Q: The target is the hydrogenase maturation factor HypA from Halodesulfovibrio.

Target sequence: MHELAITQSMITIVNETVKGKDVIVREIRIEIGQHTCIEKHTLEGCFEICTENTPLKGVQLTFIDVPASWKCSECHYTFEKRIGDTCPRCSNINLTMVTGRELQVKSLEVEPVNKDDSYGN

Starting minibinder: GIFRFRDLKGNLHAVDLSQLEYKPIKNGRPFVEGIIFRFIYDDEKDQAFMSYTDKNGETIEAIADPKNLSQ

A: All structures and binding outcomes here are computer predictions, not measurements.

Q: What does F31R do on the binder's fourth strand?

A: F31 only grazes target L108 and E109. The mutation is predicted to be harmless, and the parent sequence stays. R31 contacts target S107 and forms a salt bridge with E109, but the target's positively charged R29 nearby may offset that attraction.

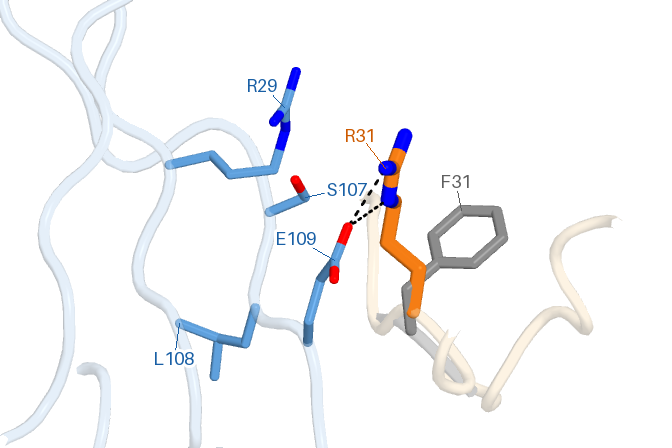
F31R, with the old side chain gray, the new one orange, and target R29, S107, L108 and E109 blue. Here and below, any dashes link polar atoms that lie close in one sampled model; the description keeps to bonds found in a majority of the models.

Q: What about the loop mutations Y22F and I36N?

A: Y22 rests on target K21 and V110, while I36 brushes Q104. This variant is predicted to bind better and becomes the parent sequence. F22 adds target V23, and N36 has no lasting contact. Phenylalanine may suit the valines, or asparagine may suit a loop position with little to bury; the pair doesn't separate these effects.

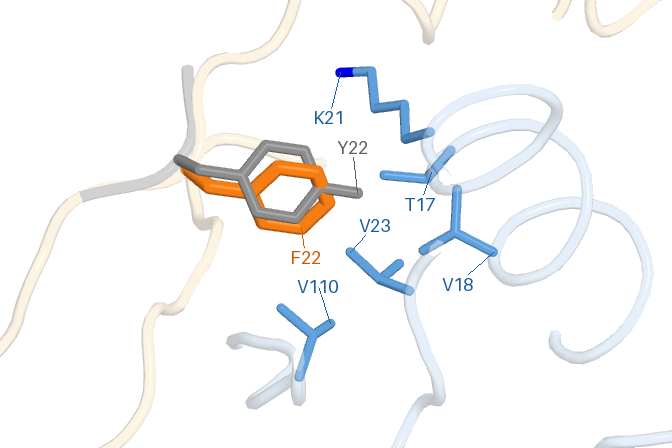
Y22F beside target K21, V23 and V110.

Q: And P30L, on the fourth strand?

A: P30 lies against target V110 and shares a backbone hydrogen bond with it. Leucine is predicted to stabilize the complex and is carried forward. It keeps both interactions and reaches target P112, while binder R29 gains a salt bridge with target E109. Leucine probably fits strand geometry better than proline's rigid ring.

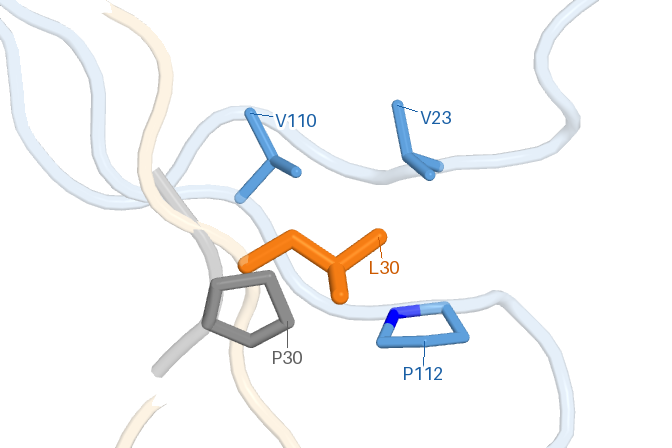
P30L near target V23, V110 and P112.

Q: What if F22Y restores the tyrosine?

A: F22 now touches target T17, V18, K21 and V110. Predicted binding is about the same, so F22 stays. Y22 trades packing against T17 and V18 for a hydrogen bond to T17's backbone, apparently an even exchange.

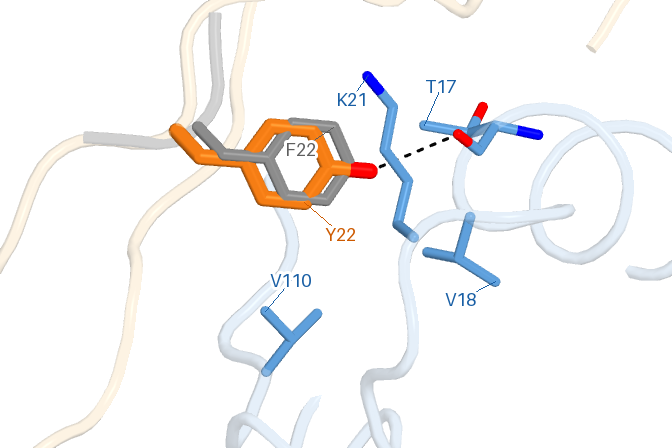
F22Y among target T17, V18, K21 and V110.

Q: How do F3A and F39M fare together?

A: F3, on the first strand, covers target T12, I13 and E16. F39, on the fifth, nestles among target I6, S9, M10, I13 and L103, with a backbone bond to L103. The pair is predicted to be harmless but isn't kept. A3 loses its contacts, while M39 retains all but I13. Binder L69 picks up target T12 and I13, possibly compensating.

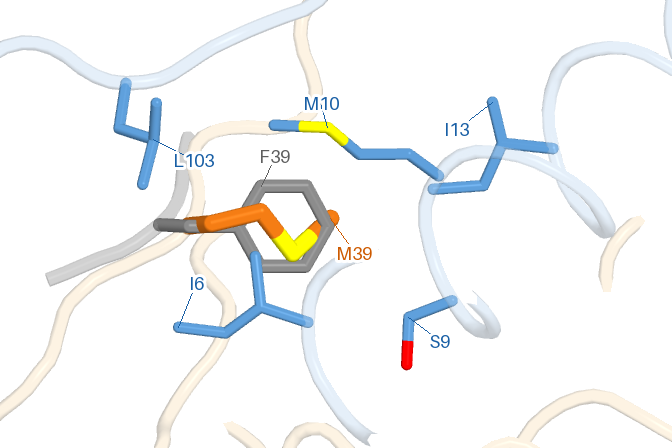
F39M with target I6, S9, M10, I13 and L103.

Q: What happens with N27D and R29K?

A: Loop residue N27 has no stable target contact. Binder R29, on the fourth strand, touches target R26 and V110 and pairs with E109. The predicted effect is neutral, leaving the parent sequence in place. D27 stays clear of the target and K29 keeps the salt bridge, suggesting either positive side chain serves.

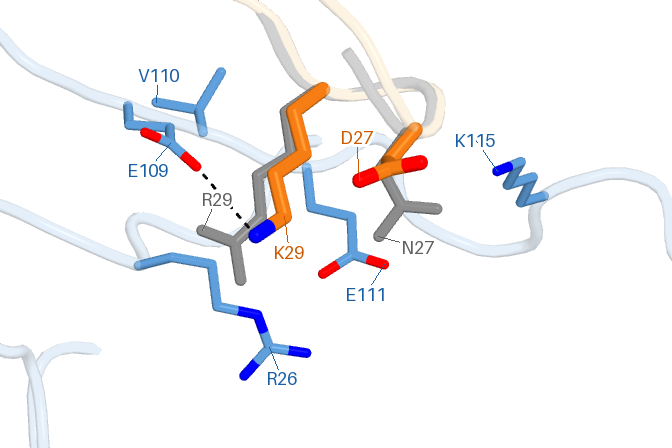
R29K and N27D, shown with target R26, E109 and V110.

Q: And F39V with D46N?

A: F39 sits between the target's helix and L103, and D46, on the sixth strand, hydrogen-bonds to target H2. The variant is predicted to weaken binding and is dropped. N46 keeps those bonds, but V39 loses target S9, M10 and I13. Valine may be too short for this space, although its effect isn't isolated.

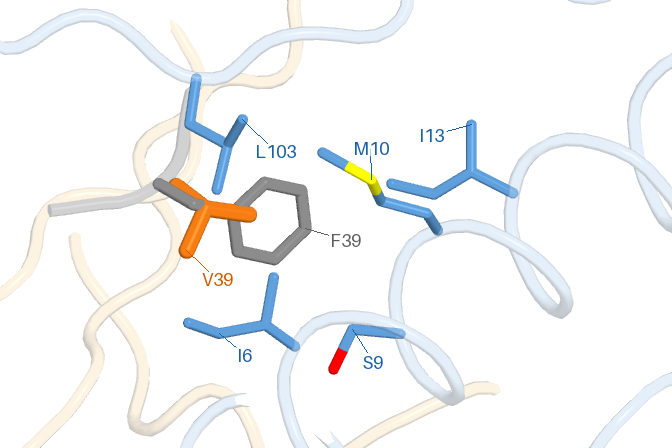
F39V beside target I6, S9, M10, I13 and L103.

Q: What comes of F31I and F39K?

A: F31 leans on target S107, and F39 occupies the largely hydrophobic patch around I6 and M10. Together the mutations are predicted to destabilize the complex greatly, and neither is kept. I31 still meets S107, whereas K39 holds only target L103. A charge among nonpolar side chains is a plausible cause.

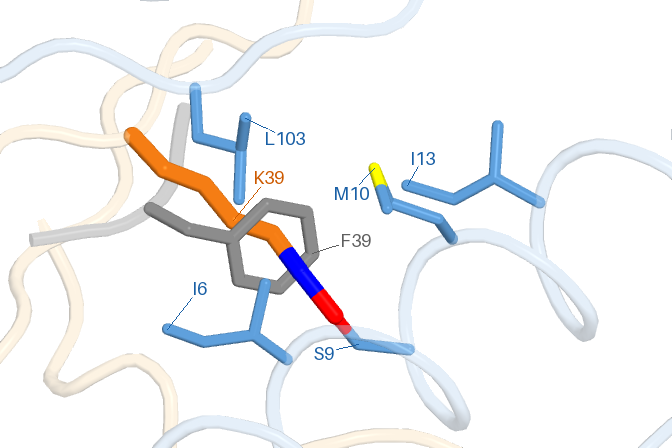
F39K with target I6, S9, M10, I13 and L103.

Q: How about N27Q with F39V?

A: N27 makes no persistent contact, while F39 spans the target helix from I6 to I13. This variant is predicted to bind worse and is set aside. Q27 gains nothing, and V39 loses target S9 and I13. Two valine variants with different partners now point toward a need for bulk at binder position 39.

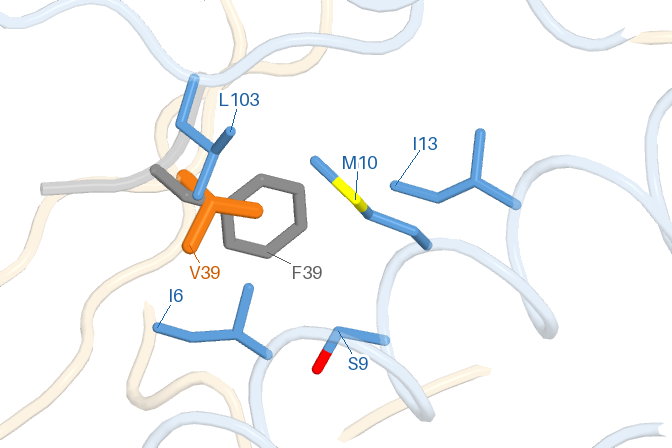
F39V near target I6, S9, M10, I13 and L103.

Q: What does D65N do?

A: D65, in a loop, skims target S9. The mutation is predicted to be harmless, and the parent sequence stands. N65 is equally peripheral, so the charge seems unimportant.

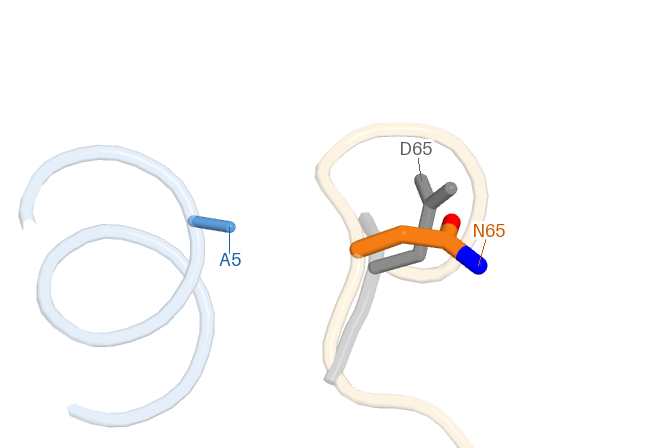
D65N near target A5.

Q: And F22I with V32I?

A: F22 contacts target T17, V18, K21 and V110, and V32, on the fourth strand, bonds backbone to backbone with L108. Predicted binding hardly moves, so neither is adopted. I22 retains only K21, but I32 keeps its bond and reaches T17 and K21, perhaps replacing some lost packing.

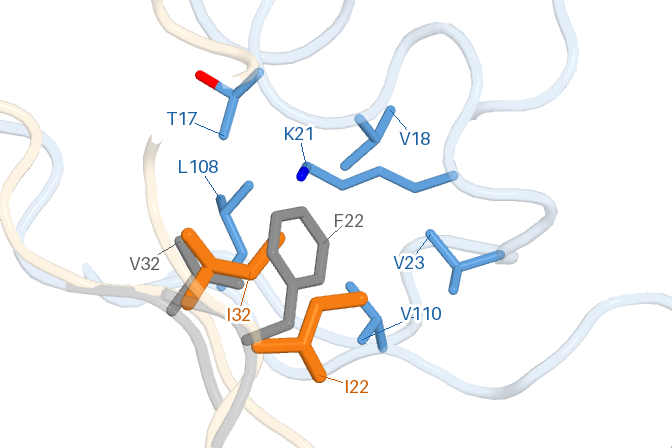
V32I and F22I among target T17, K21, L108 and V110.

Q: What about A64L?

A: This loop alanine lightly touches target A5 and S9. Leucine is predicted to be neutral and isn't retained. It settles against target A5 and I6, but binder F39 loses target I13 and binder L69 loses S9, so the changes may cancel.

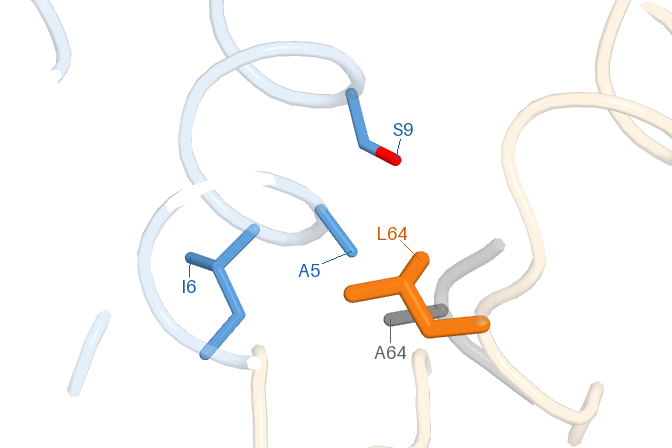
A64L beside target A5, I6 and S9.

Q: How do F31Y and I35P compare with the parent sequence?

A: F31 meets target S107. Loop residue I35 rests on target L108, and its backbone hydrogen-bonds to Q104. The variant is predicted to bind about equally and isn't kept. Y31 stays on S107, while P35 swaps both interactions for target I13. Binder V32 now packs against L108, which may fill the gap.

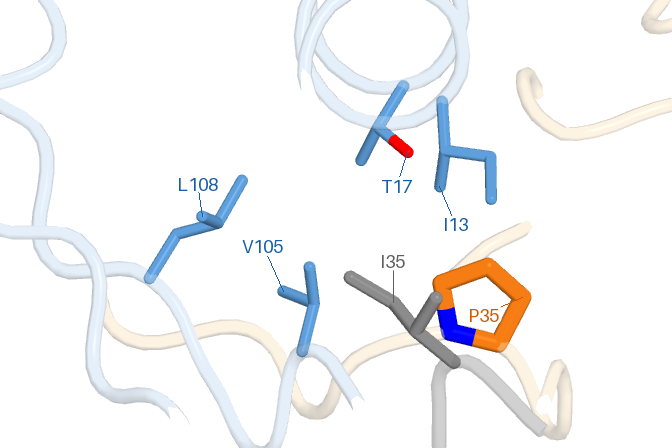
I35P with target I13, T17, V105 and L108.

Q: What of F22Y combined with I25T?

A: F22 lies across target T17, V18, K21 and V110, and I25, on the third strand, touches E109. The pair is predicted to be harmless, with no change of parent sequence. Y22 again bonds to T17's backbone, and T25 scarcely reaches E109, suggesting that packing contributes little.

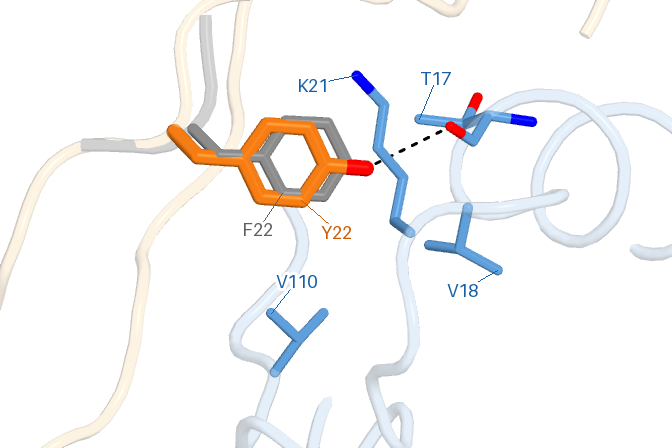
F22Y beside target T17, V18, K21 and V110.

Q: And F3Y with A48S?

A: F3 covers target T12, I13 and E16, while A48, on the sixth strand, abuts H2 and I6. Predicted binding is similar, so the parent sequence remains. Y3 loses E16, and S48 keeps I6 while hydrogen-bonding to H2's backbone. Both added hydroxyls seem to be accommodated.

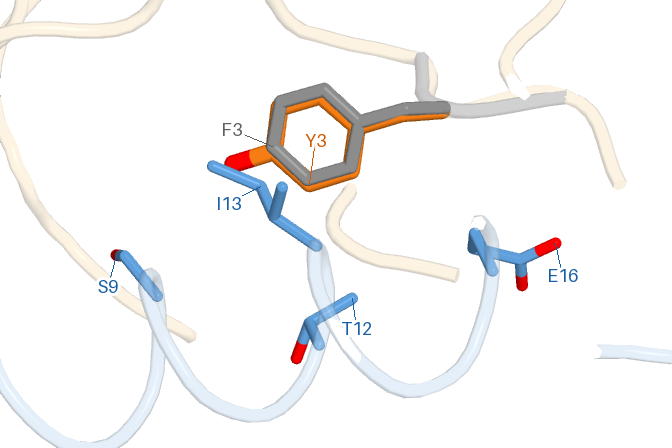
F3Y near target S9, T12, I13 and E16.

Q: What happens with N27I and I35S?

A: N27 has no regular partner on the target, whereas I35 engages L108 and Q104. The variant is predicted to be very harmful and is discarded. It has no reliable bound structure, so contacts can't explain the result. Either mutation might disturb its loop.

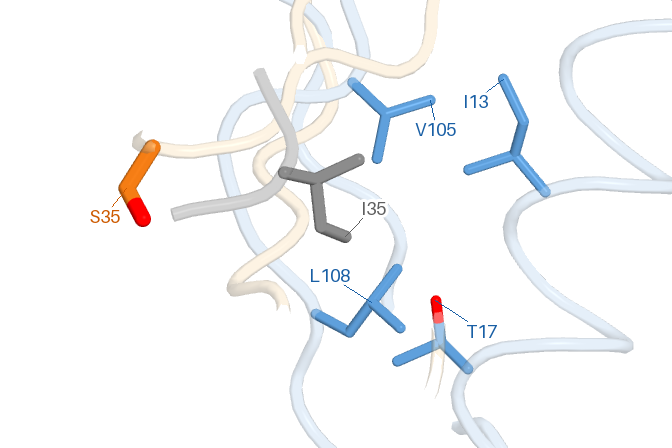
I35S overlaid on the parent sequence's pose, with target I13, T17, V105 and L108.

Q: How about F3L with F31R?

A: F3 lies on target T12, I13 and E16, and F31 on S107. The pair is predicted to strengthen binding and joins the parent sequence. L3 keeps only I13, while R31 adds a salt bridge to target E109, still near the target's R29. Binder Q71 gains target E16 and a hydrogen bond to K19, and binder L69 reaches T12. The smaller leucine may make room for the binder's tail. F31R alone is predicted to be neutral in the starting sequence, but neither mutation is isolated in this background.

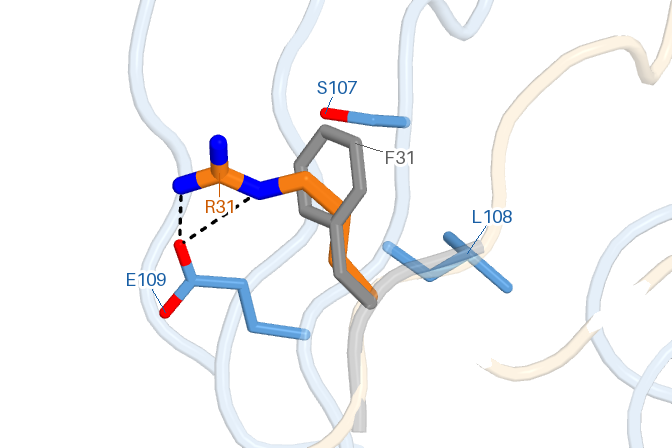
F31R beside target S107, L108 and E109.

Q: What does F22Y do in this parent sequence?

A: F22 touches target V18, K21 and V110. Tyrosine is again predicted to be harmless and isn't adopted. It gives up V18 and bonds to target T17's backbone, probably another balanced trade.

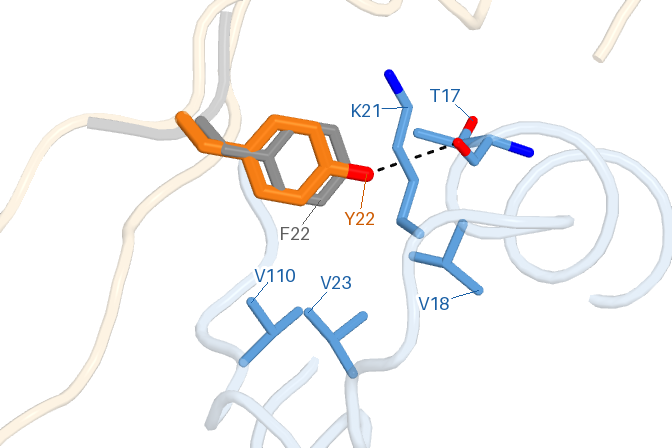
F22Y among target T17, V18, K21, V23 and V110.

Q: Which design comes out best overall?

A: The one carrying F3L, Y22F, P30L, F31R and I36N, which is predicted to bind far better than the start: GILRFRDLKGNLHAVDLSQLEFKPIKNGRLRVEGINFRFIYDDEKDQAFMSYTDKNGETIEAIADPKNLSQ

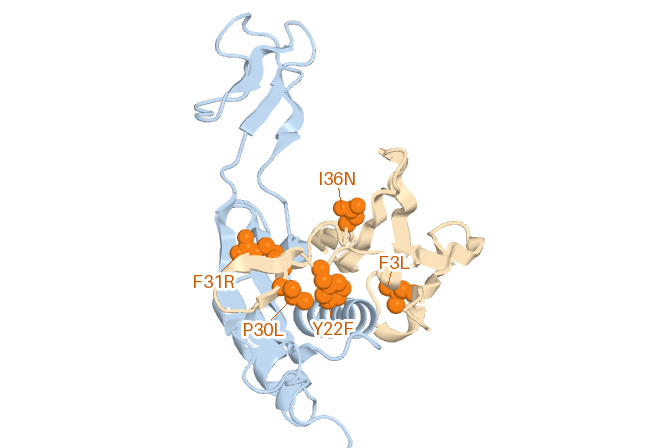
The whole complex, with the target pale blue, the binder pale orange and side chains that differ from the start as orange spheres.

Q: What does this target want from a binder?

A: The predictions favor a large nonpolar side chain at binder position 39, against target I6, M10, I13 and L103. Phenylalanine fits and methionine appears tolerated. They also favor backbone hydrogen bonds from binder positions 30, 32 and 39 to target V110, L108 and L103 respectively, with leucine preferred over proline at 30.

Around that core, the favored design offers target E109 positive side chains from positions 29 and 31, and places leucine at 3 against target I13. Either phenylalanine or tyrosine at 22 suits target K21 and V110, and position 46 supplies hydrogen bonds to target H2. The predictions argue against short or charged residues at 39, though that evidence comes from paired mutations, and against combining N27I with I35S.